Side-chain replacements in a minibinder against a DUF3892 protein

The target was a DUF3892 domain-containing protein from Alphaproteobacteria.

Its sequence was: MTELTVTCHTPDNLDADRRMQGIGGMNGFQRWYHPIDNVIANIESGFHSYYVGQGLLRVRVLVKVNATSGRKYITTDPDGHRNNNLLSLPHCP

The starting minibinder was: NLPKDVRELLQFLLNFSGISPENLGNWIASAAEKVKDPEIRELLEALAEWLKRGVDEKYGERVLEVVEKAYGKEAREIVRKVLEVVKRHAQ

Backbone model:
């Protein structure tokens, strides 16, 4: 079970419910990239925890369900009052 | 004489780009809600307000006043330089 720091995302401008294809980062010197369905499965199973930012700004990535579509998505916004910090990250290489 | 958490925040701010001041301010405001140290919380709240107000000089001066009261004049000068860098990135 590994905590992963997210430093990038790949946008999906055609998927309004999810808005991204996946997220990536570094684990030590090893680059990783996880498609969004894998991220959701990893969070829900407890295999990984994902975080954006560091120190005082560190925020956990959560799985939520779109109330209208029923589809699962990932976000750093627990209650709808904040921006999704994942979308502010640079695009993955 | 800045606390480690504040120094790490300042380094993050110096190196972070590609996020709007409003979004960065909201991120910092959310972080402030979780901080128990009242001096650090007050600093985060002042920084968040400065960013959400479009890096307005009036609100920047409030950040510096908070820093000086909590950590002294040397800390104020350090933070002043960081605010100038953040302001340039925001434009």
């Amino acid at each position: 079970m590994t905590e992963l720091t997210v430093t990038c995302h790949t946008p999906d401008n055609l998927d309004a419910d999810r808005r991204m294809q996946g997220i990536g980062g570094m684990n030590g010197f090893q680059r990783w990239y996880h498609p969004i369905d894998n991220v959701i499965a990893n969070i829900e199973s407890g295999f990984h925890s994902y975080y954006v930012g560091q120190g005082l700004l560190r925020v956990r990535v959560l799985v939520k369900v779109n109330a209208t579509s029923g589809r699962k998505y990932i976000t750093t916004d627990p209650d709808g009052h904040r921006n999704n910090n994942l979308l502010s990250l640079p695009h993955c290489p | 004489n800045l606390p480690k958490d504040v120094r790490e925040l300042l380094q993050f701010l110096l190196n972070f780009s590609g996020i709007s001041p409003e979004n960065l301010g909201n991120w910092i405001a959310s972080a402030a809600e979780k901080v128990k140290d009242p001096e650090i919380r007050e600093l985060l709240e002042a920084l968040a307000e400065w960013l959400k107000r479009g890096v307005d000089e009036k609100y920047g001066e409030r950040v510096l006043e908070v820093v000086e009261k909590a950590y002294g004049k040397e800390a104020r000068e350090i933070v002043r330089k960081v605010l100038e860098v953040v302001k340039r990135h925001a434009q």

Every structure and effect here was computed rather than measured, by predicting each complex and comparing the modelled interfaces.

Trial 1. We begin with I28L and A31E, both in the binder's second helix. This variant was predicted to engage the target far less strongly than the starting design did. Binder Ala31 had rested against target Leu57, which Ile28 only grazed, and the variant could not be placed reliably on the target. A charged glutamate beside a leucine is a plausible culprit, but the two replacements were not separated. The starting design remained the parent sequence, meaning the best so far and the basis of the next trial.

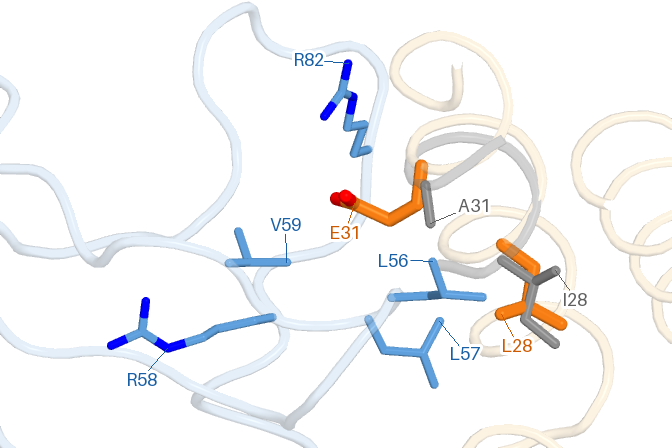
A31E and I28L are laid onto the earlier design's pose, with old side chains in gray, new ones in orange, and target Leu56, Leu57, Arg58, Val59 and Arg82 in blue. The close-ups each come from a single predicted structure, whose polar contacts are dashed; the text goes by what most predictions agree on, which may be fewer bonds.

Trial 2. With W27F and I28L, the binder was expected to bind much less tightly, and neither was kept. Consider what binder Trp27 had been doing: it lay against target Val52, Gly53, Leu57 and Asn85, and hydrogen-bonded to the backbone of Leu57. Phenylalanine is smaller and lacks the ring NH that donates such a bond. That may explain the loss, although no dependable complex emerged and I28L may have contributed.

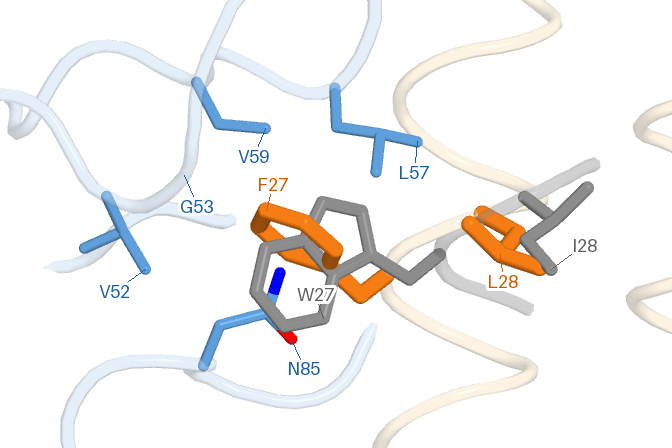
W27F and I28L are shown with target Val52, Gly53, Leu57, Val59 and Asn85.

Trial 3. After F12I and S30A, predicted binding deteriorated sharply, so the parent sequence stood. Phe12, in the binder's first helix, had covered target Gln54 and Leu57, while Ser30, in the second, had hydrogen-bonded to target Arg82. The variant's position was uncertain. It had given up both an aromatic face and a hydroxyl, and either loss could have mattered.

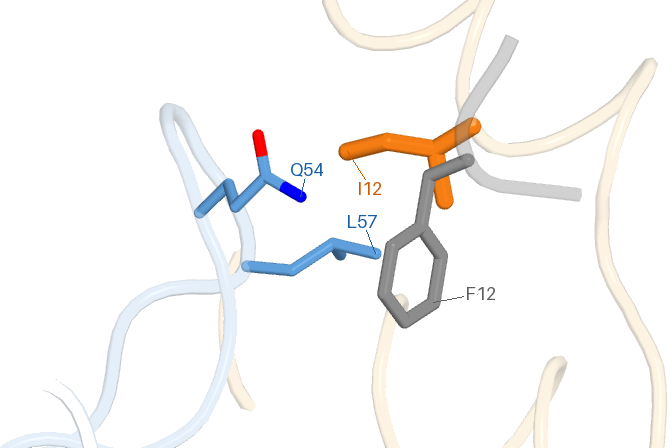
F12I is shown beside target Gln54 and Leu57.

Trial 4. The I28E variant was predicted to engage the target less strongly than the parent sequence did, and was set aside. Binder Ile28 made only glancing contact with target Leu57, yet replacing it left no trustworthy model of the complex. Perhaps a charge was unwelcome so near that leucine, or perhaps the isoleucine supported the binder's own fold.

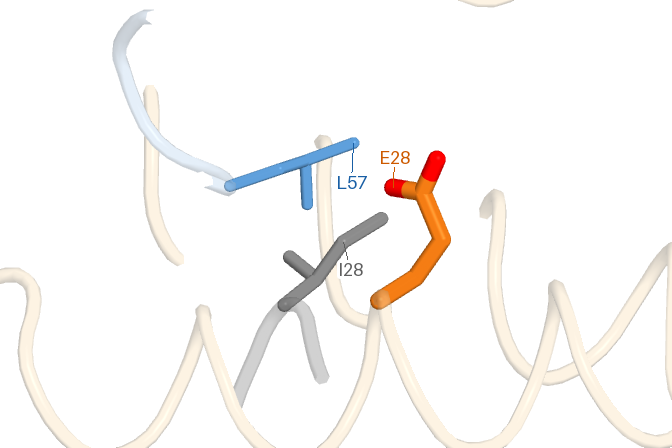
I28E is shown beside target Leu57.

Trial 5. With A31Y alone, the binder was expected to bind far less tightly, and the alanine stayed. Its methyl group had sat against target Leu57, whereas the tyrosine variant found no well-defined placement. Glutamate in the first trial and tyrosine here are chemically very different, but both are much larger than alanine, which suggests there was little room at this position.

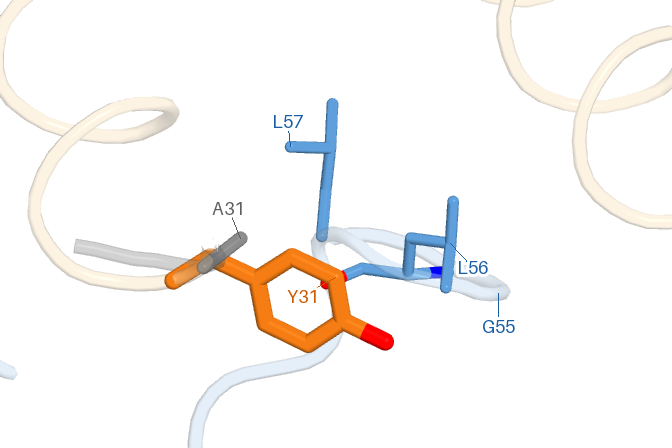
A31Y is laid onto the earlier design's pose, with target Gly55, Leu56 and Leu57.

Trial 6. Modelled binding after N23Q and N26S, both in the second helix, deteriorated, and the pair was dropped. Binder Asn23 had leaned on target Asn83 and hydrogen-bonded to it, while Asn26 just brushed the same residue. Glutamine holds its amide one carbon farther out, which might have spoiled that bond, but the predicted arrangement was too uncertain to tell.

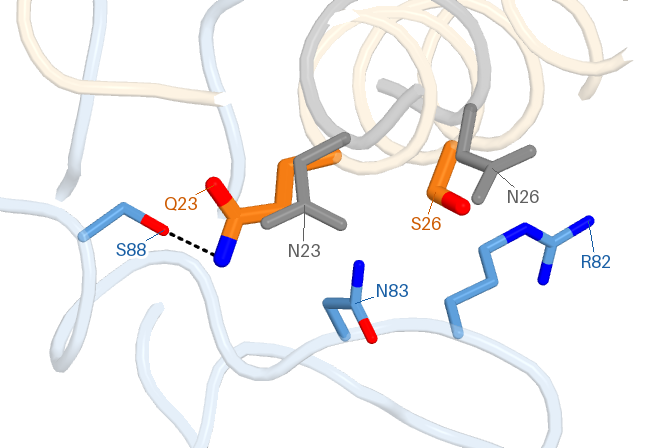
N23Q and N26S are shown with target Arg82, Asn83 and Ser88.

Trial 7. The variant carrying L9Y and L44F was predicted to engage the target much less strongly than the parent sequence, which was retained. Binder Leu9, in the first helix, had met target Leu57, and binder Leu44, in the third, had met target Leu56. Aromatic rings may have been too bulky for these leucine-to-leucine contacts. With no reliable complex to inspect, we cannot single out either replacement.

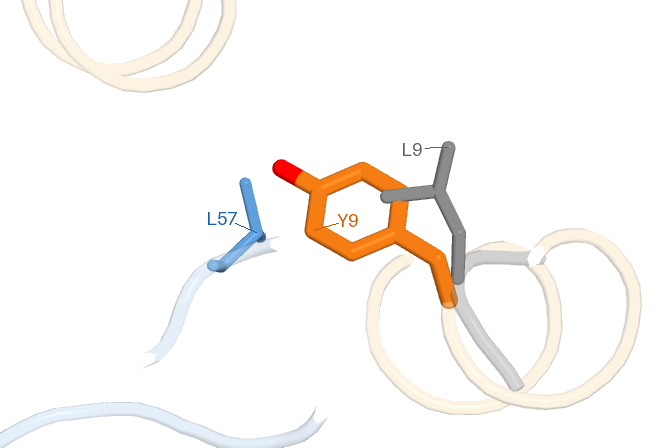
L9Y is laid onto the earlier design's pose, beside target Leu57.

Trial 8. With D5E and N23Q, the binder was expected to bind less tightly, and again the parent sequence stood. Asp5, in the binder's first helix, had lain against target Leu56, and Asn23 had bonded to target Asn83. Each replacement lengthened a side chain while preserving its chemistry, and the binding mode became unclear. Suspicion falls on N23Q, shared with the sixth trial, but it was not tested alone.

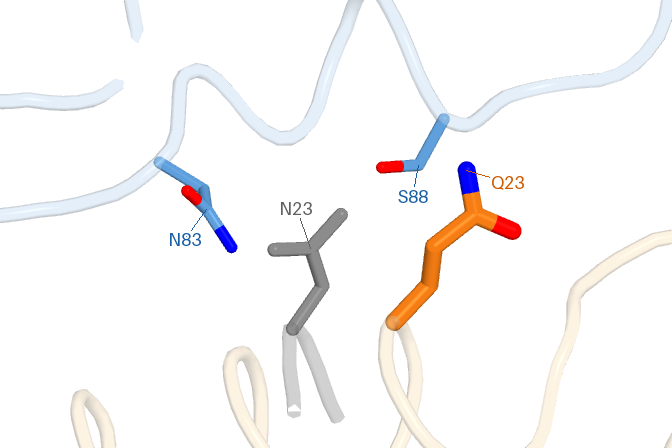
N23Q is shown with target Asn83 and Ser88.

Trial 9. Predicted binding after S30Q remained comparable, and the replacement was not adopted. Binder Gln30 still touched target Arg82 but lacked the serine's hydrogen bond to it. Elsewhere, Phe16, in a binder loop, settled against target Leu89 and Pro90. The gain may have offset the loss, or that hydrogen bond may have been worth little.

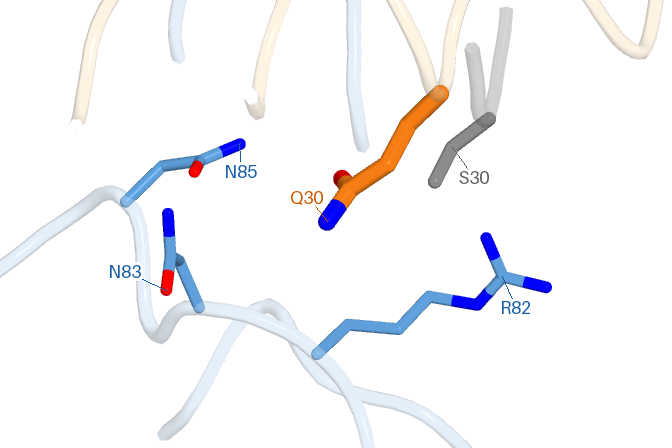
S30Q is shown with target Arg82, Asn83 and Asn85.

Trial 10. The S30D variant was predicted to engage the target more strongly than the parent sequence did. Binder Asp30 stayed against target Arg82 and formed a salt bridge where serine had offered a hydrogen bond. Binder Lys34 also no longer held its positive charge close to that arginine, while binder Phe16 and Asn26 gained contact with target Pro90 and Asn83, respectively. This single replacement earned the credit, most likely by complementing the arginine's charge, and S30D entered the parent sequence.

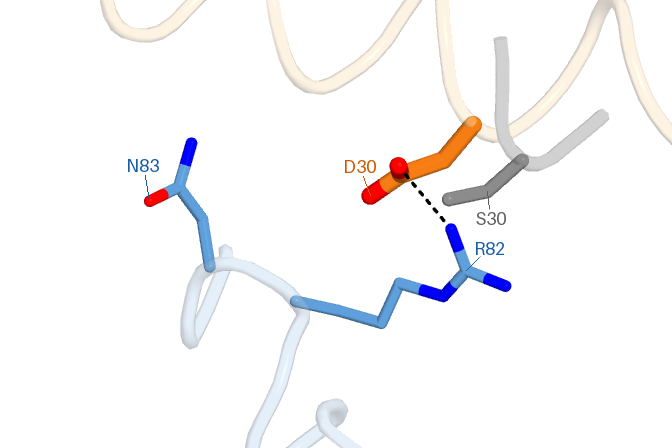
S30D is shown with target Arg82 and Asn83.

Trial 11. With Q11E and N23D, the binder was expected to bind more tightly, and both were carried forward. In the current parent sequence, Asn23 only skimmed target Ser88, whereas Asp23 sat against it and formed a hydrogen bond. Binder Trp27 also reached target Leu89, although binder Asn26 eased away from target Asn83. Aspartate is about the size of asparagine, and its carboxylate is a good acceptor for a serine hydroxyl. Position 11, in the first helix, had no lasting target contact before or after, so N23D is the likelier cause, though it was not isolated.

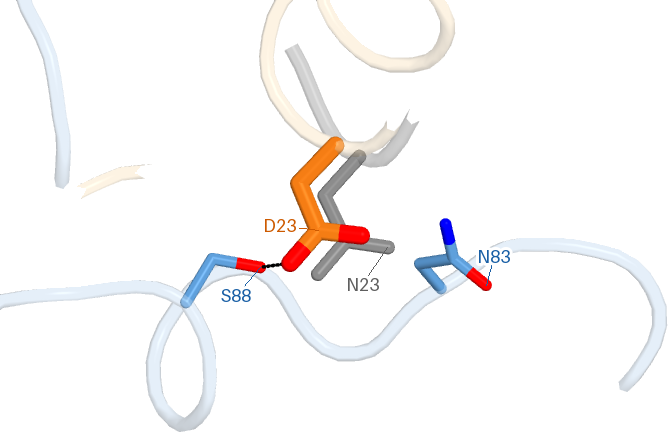
N23D is shown with target Asn83 and Ser88.

Trial 12. After E8D and I19L, modelled binding deteriorated greatly, and both were discarded. Glu8, in the binder's first helix, had made a backbone hydrogen bond to target Gln54, which Asp8 scarcely reached. In the binder's loop, Leu19 met target Ser88 as Ile19 had. However, binder Asp23 lost its hold on Ser88 and binder Phe16 left target Pro90, even as binder Ala31 gained contact with target Leu57. Seemingly conservative replacements had apparently shifted the fit well beyond their own positions.

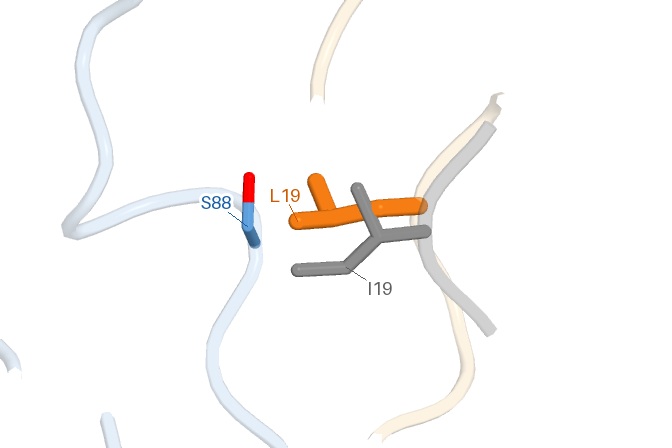
I19L is shown beside target Ser88, with the old binder laid onto the new pose.

Trial 13. The variant with E33N and L44M was predicted to engage the target more strongly, and it became the parent sequence. Binder Met44 lay against target Leu56 as the leucine had, and binder Ala31 came against target Leu57. Yet Asn33, in the second helix, gave up the glutamate's salt bridge to target Arg82, and binder Lys34 was again near that like charge. Flexible methionine may have let the binder settle around the two target leucines, but the contacts do not fully explain the gain or assign it to either replacement.

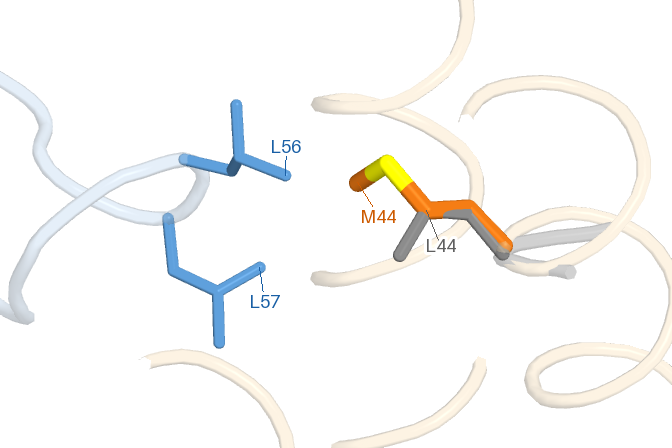
L44M is shown with target Leu56 and Leu57.

Trial 14. With D23W, the binder was expected to bind far less tightly, so the aspartate stayed. The tryptophan spread over target Asn83 and Ser88 but did not keep the hydrogen bond to Ser88. Farther away, binder Glu8 lost its backbone bond to target Gln54, and binder Phe12 and Trp27 parted from target Gly53 and Leu89, respectively. The large ring probably displaced the binder as well as removing a useful polar interaction.

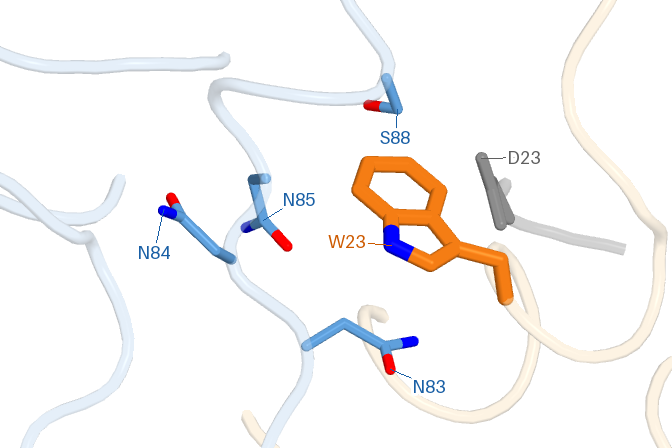
D23W is shown with target Asn83, Asn84, Asn85 and Ser88.

Trial 15. Computed binding after I19E and D30W deteriorated severely, and neither was retained. Binder Glu19 hydrogen-bonded to target His91, in place of the isoleucine's contact with target Ser88. Binder Trp30 lay on target Val59, forfeiting the salt bridge to target Arg82, and binder Asp23 sat less closely on Ser88. The new contacts evidently did not compensate, even with binder Lys34 now clear of Arg82. Losing the salt bridge is one likely cost, though I19E may have been another.

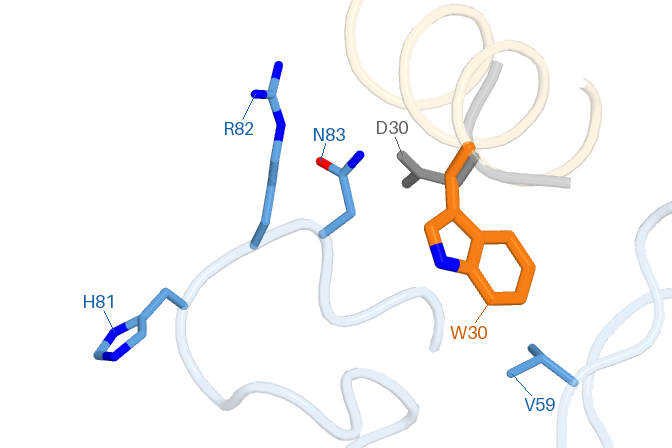
D30W is shown with target Val59, His81, Arg82 and Asn83.

Trial 16. The variant combining W27F and V35S was predicted to engage the target far less strongly than the parent sequence, which was unchanged. Binder Trp27 had spanned target Val52, Gly53, Leu57, Asn85 and Leu89 and bonded to the Leu57 backbone, whereas Val35, in a binder loop, hardly met target Leu56. The variant had no convincing docked arrangement. W27F had now accompanied a large loss with two different partners, which points toward the tryptophan without isolating it.

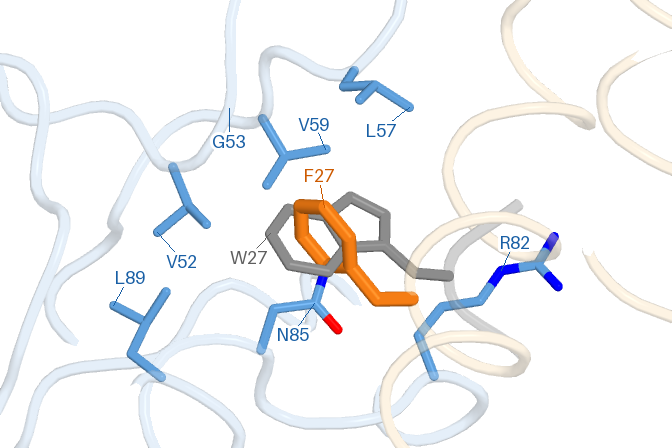
W27F is shown with target Val52, Gly53, Leu57, Val59, Arg82, Asn85 and Leu89.

Trial 17. With N26T, the binder was expected to bind about as tightly, and the parent sequence kept its asparagine. Both side chains made only faint contact with target Asn83, and nothing else was gained or lost. This position seemed peripheral enough to accept one small polar residue for another.

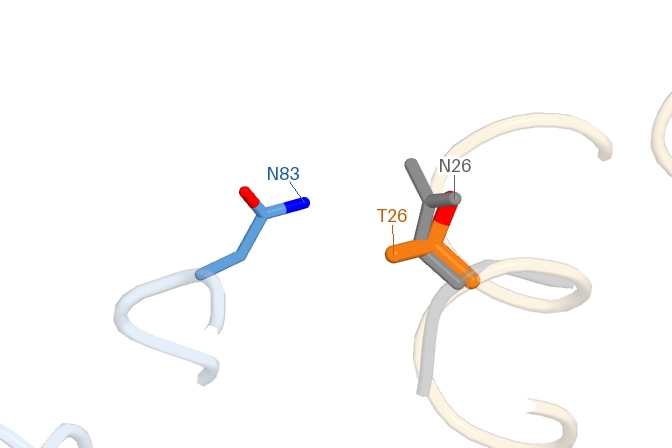
N26T is shown beside target Asn83.

Trial 18. After D23A and M44Y, predicted binding deteriorated steeply, and the pair was rejected. Binder Ala23 had no side-chain acceptor for target Ser88, and Tyr44 only grazed target Leu56 and Leu57. In the binder's first helix, Leu9 came away from target Leu57, and Phe12 from target Gly53 and Gln54. Binder Phe16 did reach Gly53, and binder Lys34 bonded to the Leu56 backbone, but this was not enough. The tyrosine may have pried the hydrophobic contacts apart while the alanine removed a polar anchor.

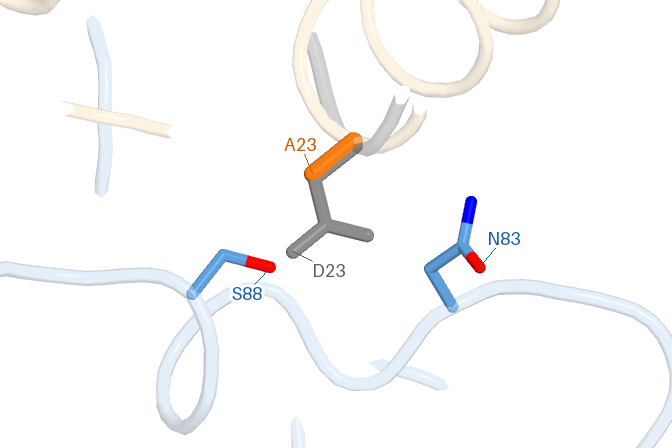
D23A is shown with target Asn83 and Ser88.

Trial 19. The variant with F16M and R41K was predicted to engage the target more strongly than the parent sequence did, and both replacements were kept. Binder Phe16 had touched the target in some earlier models but had no consistent contact in this parent sequence. Met16 rested on target Thr7 and Pro90, perhaps because a flexible, nonpolar chain followed that surface better than a rigid ring. Position 41, in the third helix, had no stable target contact with either residue, making F16M the more plausible contributor, though this is an inference.

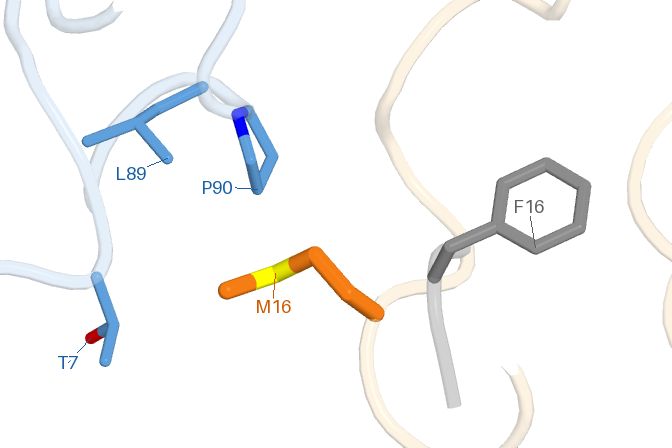
F16M is shown with target Thr7, Leu89 and Pro90.

That last variant was the best design overall. It carried Q11E, F16M, N23D, S30D, E33N, R41K and L44M, its interface was modelled with confidence, and it was predicted to bind far better than the starting design.

Its sequence was: NLPKDVRELLEFLLNMSGISPEDLGNWIADAANKVKDPEIKELMEALAEWLKRGVDEKYGERVLEVVEKAYGKEAREIVRKVLEVVKRHAQ

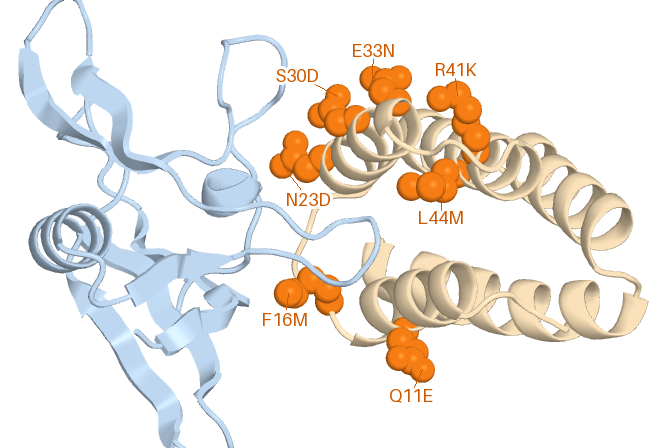
The whole final complex is shown with the target in pale blue, the binder in pale orange, and the side chains that differ from the start as orange spheres.

So what did this target want from a binder? The predictions favored a closely fitted, mostly hydrophobic surround for the target loop bearing Leu56 and Leu57. Binder Leu9, Phe12, Trp27, Ile28 and Ala31 gathered around Leu57, while Asp5 and Met44 met Leu56. They favored tryptophan at 27, with its broad ring and hydrogen-bond donor, a very small residue at 31, and a nonaromatic, hydrophobic chain at 44.

Beside that patch, the predictions favored short acidic side chains, with binder Asp30 facing target Arg82 and binder Asp23 facing target Ser88. In the binder's loop they favored nonpolar residues, Ile19 against target Ser88 and Met16 against target Thr7 and Pro90.

The clearest things to avoid, each predicted from a single replacement, were a large aromatic ring at binder position 23 or 31 and a negative charge at 28. Paired replacements also argued, less directly, against aromatics at 9, 30 and 44, against shrinking Phe12 or Trp27, and against assuming that conservative changes at 8 and 19 would be harmless.